# A minibinder on the helical face of a Crp/Fnr regulator

The binder covers a mostly helical surface of a Crp/Fnr family transcriptional regulator from Bacteroidota, along with adjoining strands and loops. It is a 90-residue minibinder that meets this surface mainly through its helices 2 and 3.

Target sequence: MVDPLEAYIRARISPNDTQLTDVLSAFVTRKVRRGEMLLQAGEVCQYCYFVAKGCIQVFVSTNGGTETSRDFVFENNWLTDIYGFANQQASQEFFRAVEPTVVRAIHRDQFGRMQQQVPQFEQIYRQILEQSYATTVYRVNTFMALDALDRVRWLMQHQPRILSRLSNKLVASYLGISPETLSRLKARL

Starting binder: MSKLEKLEKAKEKFEKILEEMEEKYENDDDSTEELYKEFVKEFSEFLEDFLKDPSNDLDEYKKAFNIFVEVDRLFDGLLILYFELEEEKE

Here is the predicted structure of the unmutated complex.
Amino acid sequence: MVDPLEAYIRARISPNDTQLTDVLSAFVTRKVRRGEMLLQAGEVCQYCYFVAKGCIQVFVSTNGGTETSRDFVFENNWLTDIYGFANQQASQEFFRAVEPTVVRAIHRDQFGRMQQQVPQFEQIYRQILEQSYATTVYRVNTFMALDALDRVRWLMQHQPRILSRLSNKLVASYLGISPETLSRLKARL
Amino acid sequence: MSKLEKLEKAKEKFEKILEEMEEKYENDDDSTEELYKEFVKEFSEFLEDFLKDPSNDLDEYKKAFNIFVEVDRLFDGLLILYFELEEEKE
Repeated sequence: MVDPLEAYIRARISPNDTQLTDVLSAFVTRKVRRGEMLLQAGEVCQYCYFVAKGCIQVFVSTNGGTETSRDFVFENNWLTDIYGFANQQASQEFFRAVEPTVVRAIHRDQFGRMQQQVPQFEQIYRQILEQSYATTVYRVNTFMALDALDRVRWLMQHQPRILSRLSNKLVASYLGISPETLSRLKARL
Repeated sequence: MSKLEKLEKAKEKFEKILEEMEEKYENDDDSTEELYKEFVKEFSEFLEDFLKDPSNDLDEYKKAFNIFVEVDRLFDGLLILYFELEEEKE
């Protein structure tokens, strides 16, 4: 019954009733099936998404065709191609639902309109940047700076939802290791 | 140096490091891993410095956002190289 996006907006920008109505009306609700893509590499991302329920995988494809997960976006978090959305450039990333997902989507034009019409909407923009930073830092720390066992230990401490909600295949793609290696390392912890 | 100037210099530095890594990778140069670790360190320090002293000026924040967006794109390129390097080690 509670709209997760409304709760998010109220908690961050304390809007009056008119502002709240305007912000919420700028979003459309999309039901996304497991395996459905919200974005494919080569496309220009036109939306920012708020995940109301479910999980979206962000991944890239290597020259060898291996899918490597950059992020998993769970409830109450934002998803967009920061560079492509801001600059209207083709994405290198794919967005795929790994379970049935509900997103609240705002088109780039409406996002810009809200930035102009509702001054405190910029706090949402800052939240999106902070989330992207946190994701990048976790990514850097979990696999670029640590060996495989320490990557799993780091993930358990800082992003346990990834381990508890996602298959070993998806988690392994995030850590840059095989599912067999992940199983072996999890047994040691 | 202004926060915007610091961000622009950091972007230029990351672009140079990424270009060098791509060149060394294409030439099968074993030093690519060292540059990769250097990039990881520099990028983490850049992000920490940015967030430790963020501007409250909305215009500066919008400009910083555009620079972060460009850095985030360069980071995607690094991820591709990293996974290609890991595939070769298998």

All structures and outcomes here come from computation, not measurement. Each variant is built on the best design so far, the incumbent, and compared with it. Substitutions are always in the binder.

## Along helix 3

R73→P replaces a helix 3 arginine resting against target Y83. Per the model, it probably lowers affinity. No reliable binding mode emerges, plausibly because proline lacks the backbone NH that a helix needs.

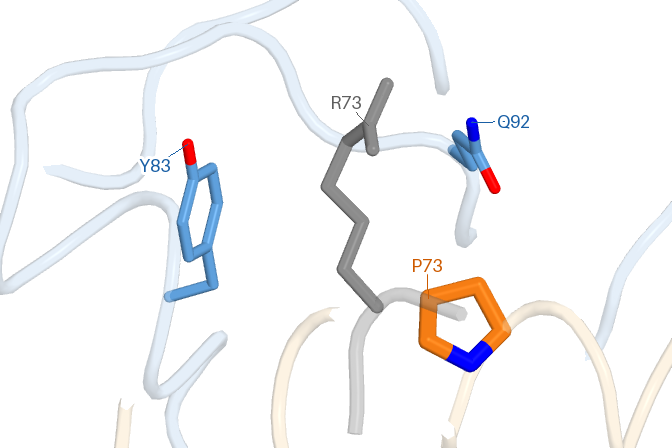
R73→P near target Y83 and Q92, with the old side chain gray, the new one orange and target residues blue. These views use one predicted model apiece and draw its polar contacts as dashes; a bond that most other predictions lack is treated as absent in the text.

D72→A removes a carboxylate that forms a salt bridge with target R70. Put simply, the binder is predicted to stick less tightly. Its placement becomes uncertain, suggesting that the charge pair helps position helix 3.

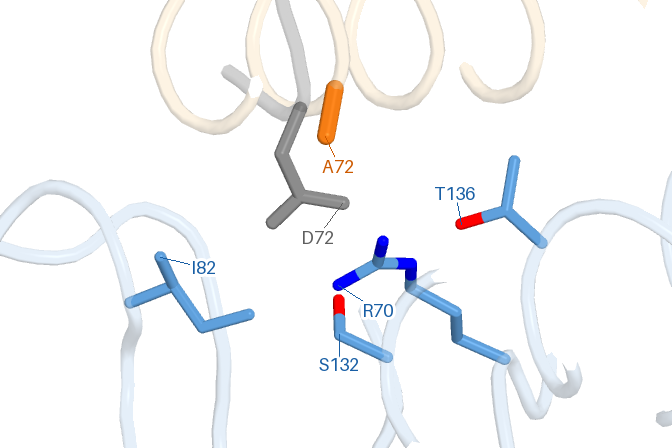
D72→A laid onto the incumbent's pose, near target R70, I82, S132 and T136.

D76→Q + I80→W + F83→W alters another partner of target R70, an isoleucine grazing target V60, and a ring against target T68, F143 and G176. For this variant, predicted affinity declines. The complex is poorly defined; lost charge or tryptophan bulk could be responsible.

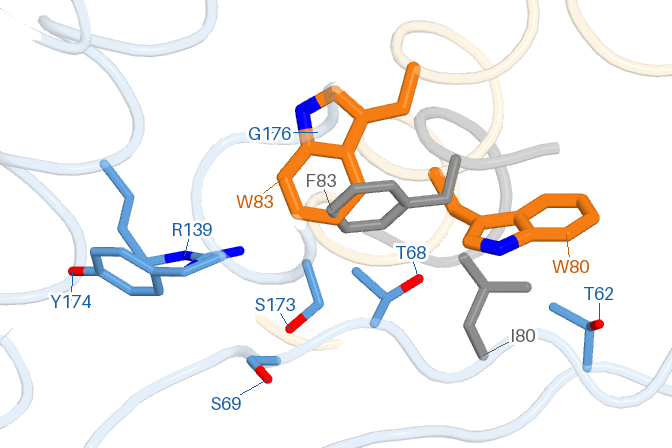
I80→W and F83→W near target T62, T68, R139 and G176.

K62→E + L78→I + E87→M changes a lysine paired with target E122, a leucine against target M144, and a glutamate with no lasting contact. Our calculations indicate that the set disfavors complex formation. No dependable arrangement appears. Repulsion from target E122 is a candidate cause, though it is not isolated.

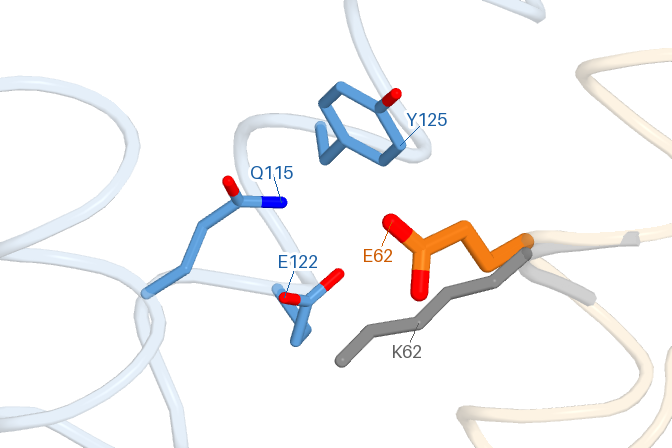
K62→E laid onto the incumbent's pose, near target Q115, E122 and Y125.

K62→A trims only the lysine that pairs with target E122. Should it be made, recognition is expected to deteriorate. The model again cannot place the binder with confidence, so losing the lysine appears costly even without added repulsion.

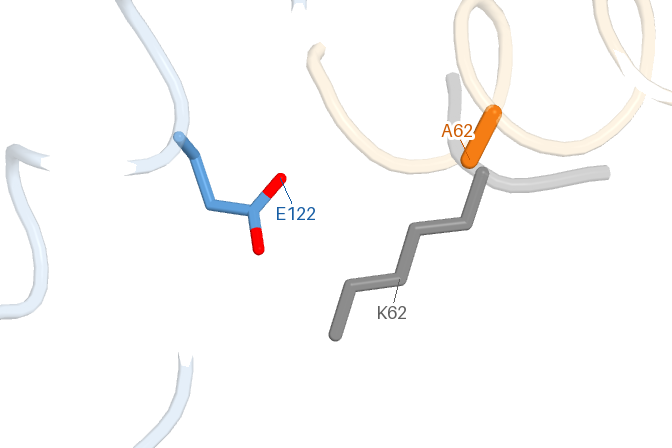
K62→A laid onto the incumbent's pose, near target E122.

D57→S + D72→A + F83→Y changes a loop residue brushing target R126, the salt bridge to target R70, and the ring beside target F143. The predicted call on binding is unfavorable. The pose is unresolved, as with D72→A alone, so little can be inferred about the other substitutions.

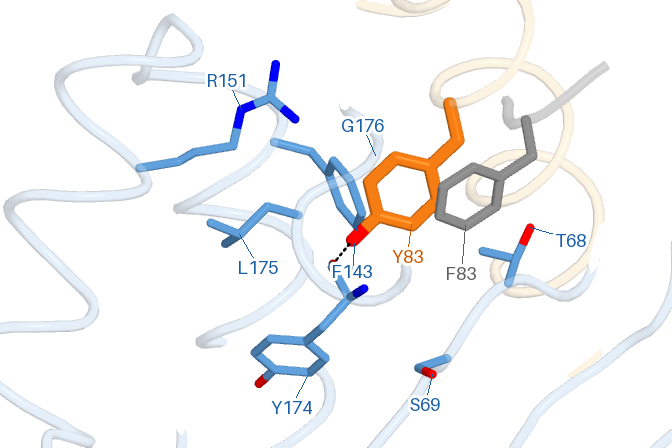
F83→Y near target T68, F143, R151 and G176.

Y82→E replaces a tyrosine that lies against target F143 and R151, hydrogen-bonding to the former's backbone and to the latter. Per the model, this probably lowers affinity. No convincing complex forms. Glutamate could pair with arginine, but apparently cannot replace the ring's reach and packing.

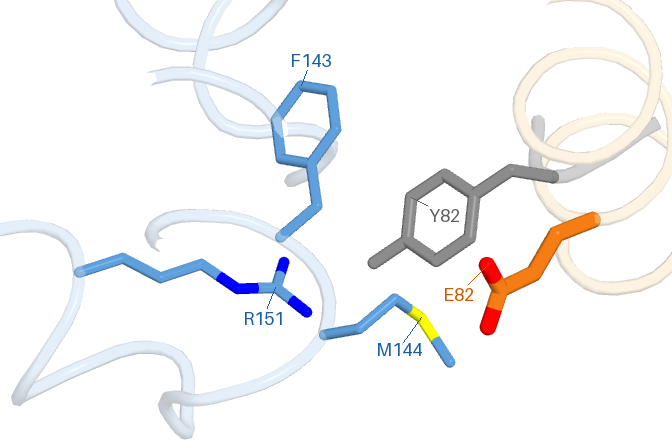
Y82→E near target F143, M144 and R151.

V69→L + D72→M + F75→K changes residues touching, respectively, target I82 and Y83, target R70, and target R139, V140 and M144. Put simply, the binder is expected to stick less tightly. Its position is undetermined. Both the lost salt bridge and a lysine facing a largely nonpolar patch could contribute.

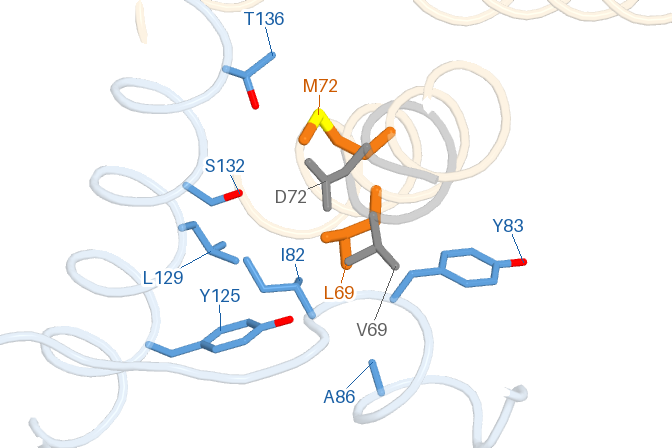
V69→L and D72→M near target I82, Y83, L129, S132 and T136.

## The end of helix 2 and neighboring helix 3

E48→Q neutralizes a helix 2 residue with no persistent target contact. For this variant, predicted affinity holds steady, and the starting design remains the incumbent. Q48 also stays clear of the target, which likely explains the tolerance, although binder L47 gains a backbone hydrogen bond to target Y133.

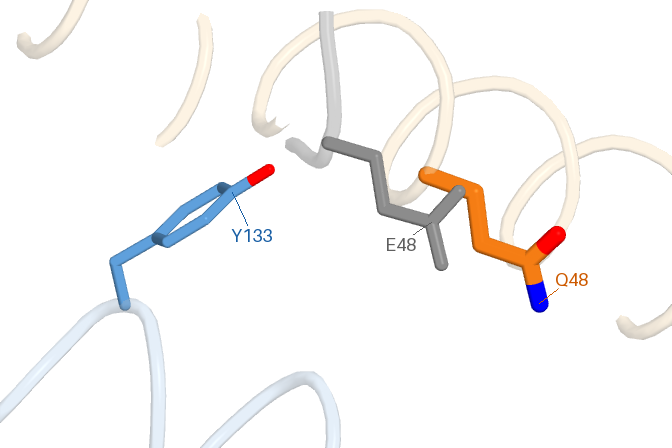
E48→Q with target Y133.

P54→F replaces a proline at the end of helix 2 that has no stable target contact. Our calculations indicate that it strongly favors complex formation, and it becomes the incumbent.

F54 makes no lasting contact either, but the pose shifts. Binder S44 meets target M144, and binder L47 reaches target V140 and hydrogen-bonds to target Y133. Binder Y36, Y61 and F65 lose target M144, L129 and I82, respectively. Removing proline may let the helix end settle differently, but the contacts alone do not explain so large a gain.

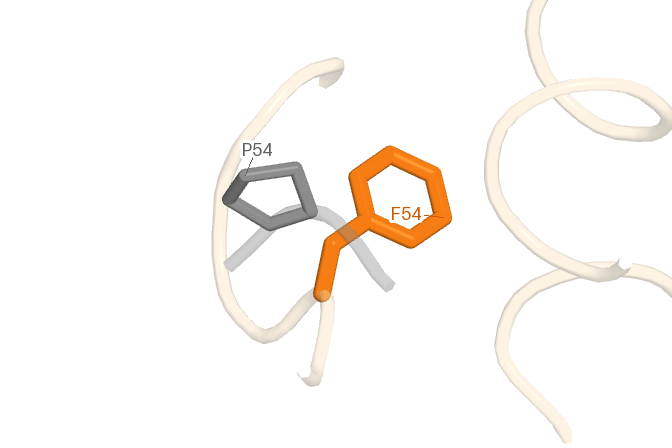
P54→F, with no target residue near enough to be drawn.

R73→H replaces an arginine that now touches target Y83 and Q92 and hydrogen-bonds to target Q92 and the A90 backbone. Should it be made, recognition is predicted to continue essentially unaltered, so R73 stays. Histidine keeps the packing and a hydrogen bond to target Q92, suggesting that arginine itself is dispensable.

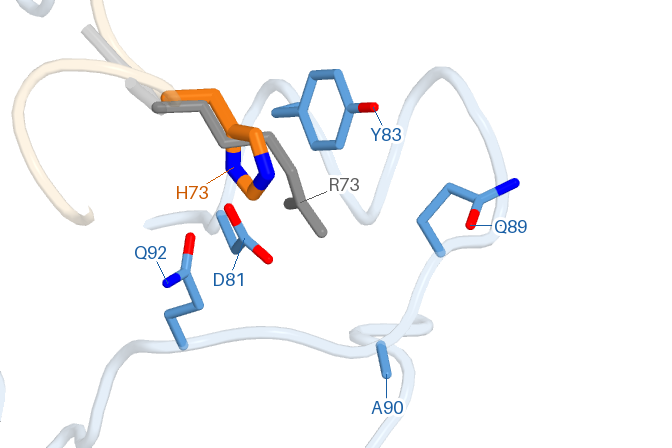
R73→H near target Y83, A90 and Q92.

F50→L + F65→Y + G77→A changes a helix 2 ring against target Y133, a helix 3 ring against target L129, E130 and Y133, and a glycine skimming target Q92. The computed verdict is unfavorable. L50 still touches target Y133, Y65 hydrogen-bonds to target S132, and A77 has no regular partner. The pose shifts, bringing binder E33 and Y36 onto target L146. Reduced aromatic packing around target Y133 may matter, but the substitutions cannot be separated.

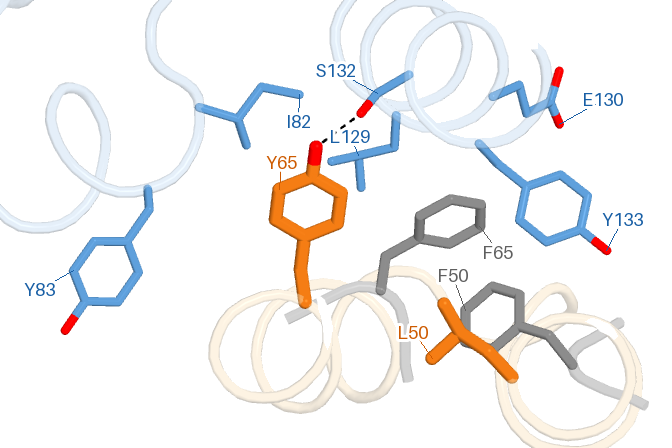
F50→L and F65→Y near target I82, L129, S132 and Y133.

L51→E puts a charge on a helix 2 position that touches target Y133. Per the model, it probably boosts affinity, and it joins P54→F in the incumbent. E51 keeps that contact while the pose shifts. Binder E33 and Y36 reach target L146, and Y36 hydrogen-bonds to the target F143 backbone, while binder S44 leaves target M144 and binder Y61 leaves target R126 and E130. The previous variant makes the same exchanges, so they cannot by themselves explain the gain.

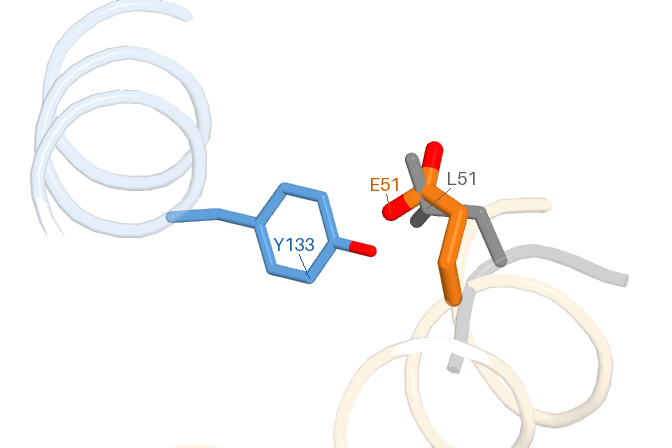
L51→E beside target Y133.

## Across both helices and their connecting loop

V69→N makes a helix 3 residue against target Y83 polar. Put simply, the binder is predicted to stick less tightly. N69 keeps that contact, touches target I82 and hydrogen-bonds to target S132, but binder E33 and Y36 lose target L146. The new bond may not repay the cost of burying an amide.

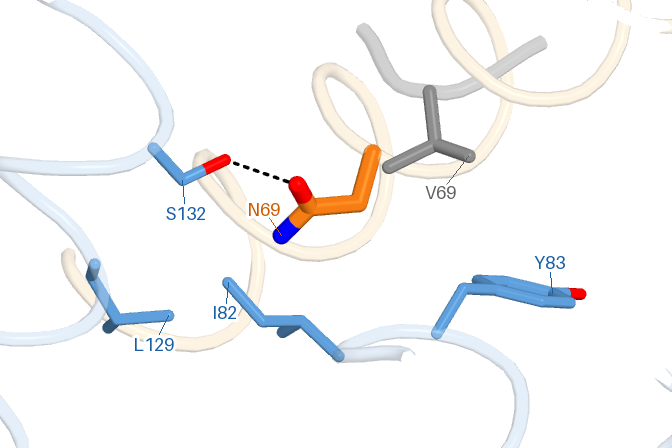
V69→N near target I82, Y83, L129 and S132.

V40→I + D57→P + Y61→L changes a helix 2 valine against target M144, the loop aspartate grazing target R126, and a helix 3 tyrosine against target L129. For this variant, predicted affinity improves, and all three are carried forward.

I40 adds target F143, while P57 and L61 keep their predecessors' partners. Binder F54 now lies against target L129 and E130, with a backbone hydrogen bond to target R126, and binder E51 leaves target Y133. Fuller packing and a stiffer loop may both help, but no single substitution can be credited.

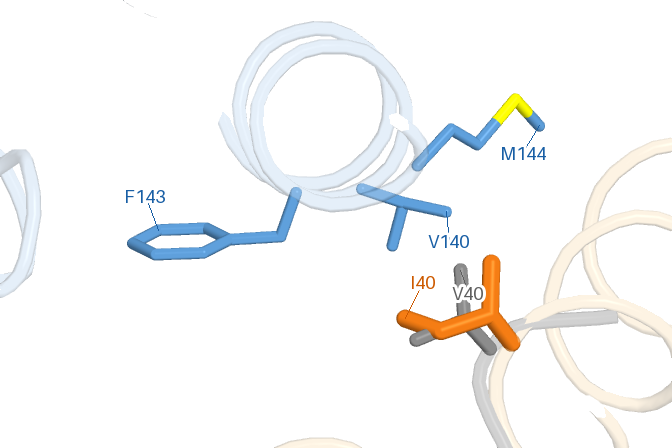
V40→I near target V140, F143 and M144.

## The rim of helix 3

E87→K reverses a charge that has no sustained target contact. Our calculations indicate that it is neutral toward complex formation, and it is not kept. K87 only brushes target T66, probably too lightly to matter.

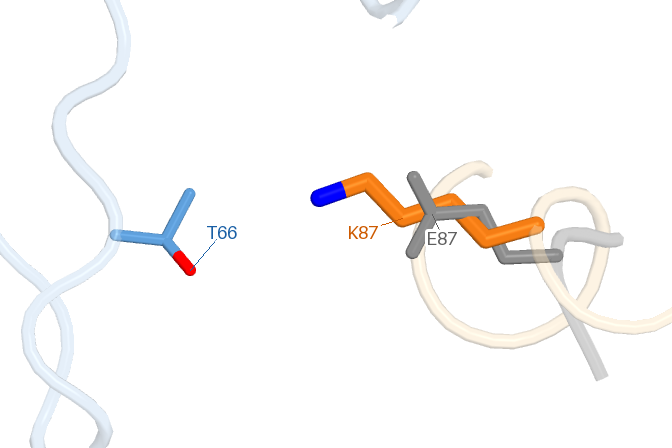
E87→K near target T66.

R73→Q shortens and neutralizes the arginine now resting on target Q92. Should it be made, recognition is expected to remain about the same, and the incumbent stands. Q73 only just reaches target Q92. Together with histidine and proline, this suggests that an intact helix matters more here than charge.

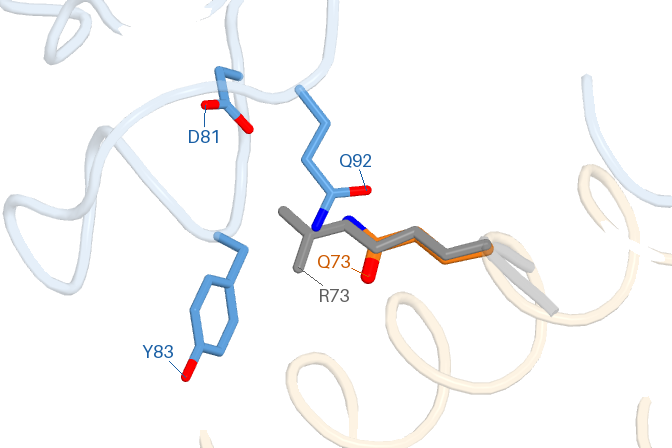
R73→Q near target D81, Y83 and Q92.

## The resulting interface

The best design carries V40→I + L51→E + P54→F + D57→P + Y61→L. It is predicted to bind far better than the start, with a confidently modelled interface.

Final binder: MSKLEKLEKAKEKFEKILEEMEEKYENDDDSTEELYKEFIKEFSEFLEDFEKDFSNPLDELKKAFNIFVEVDRLFDGLLILYFELEEEKE

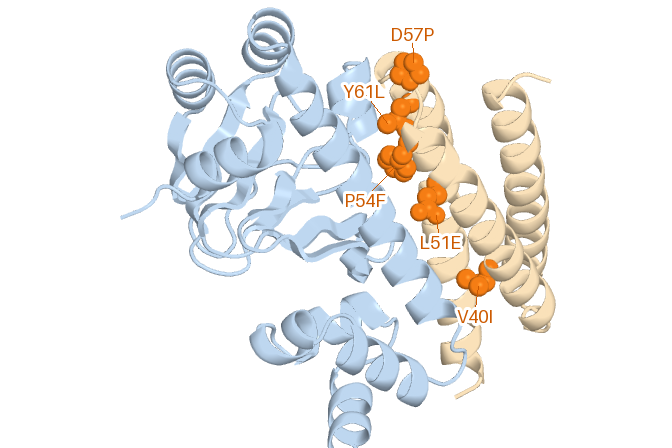
The whole final complex, with the target pale blue, the binder pale orange and side chains that differ from the start as orange spheres.

The predictions favor broad nonpolar coverage of the target surface from L129 to L146. Binder I40, L47 and L61 supply aliphatic packing, while binder F43, F50, F54, F65, F68, F75 and F83 lay rings along it, especially around target Y133 and F143. Binder Y36 and Y82 cover target L146.

Beside this strip, they favor acids at binder 72 and 76, facing target R70 and R139, with the direct evidence strongest for D72. They also favor lysine at binder 62, which pairs with target E122 at the start and rests on target Y125 at the end, and valine over asparagine at binder 69. Phenylalanine at 54 and glutamate at 51 help in the model for less clear reasons.

The substitutions tried at binder 48 and 87 are tolerated on their own, as are histidine and glutamine at 73. The predictions argue against proline at 73, alanine at 62 or 72, and trading the ring at 82 for an acid.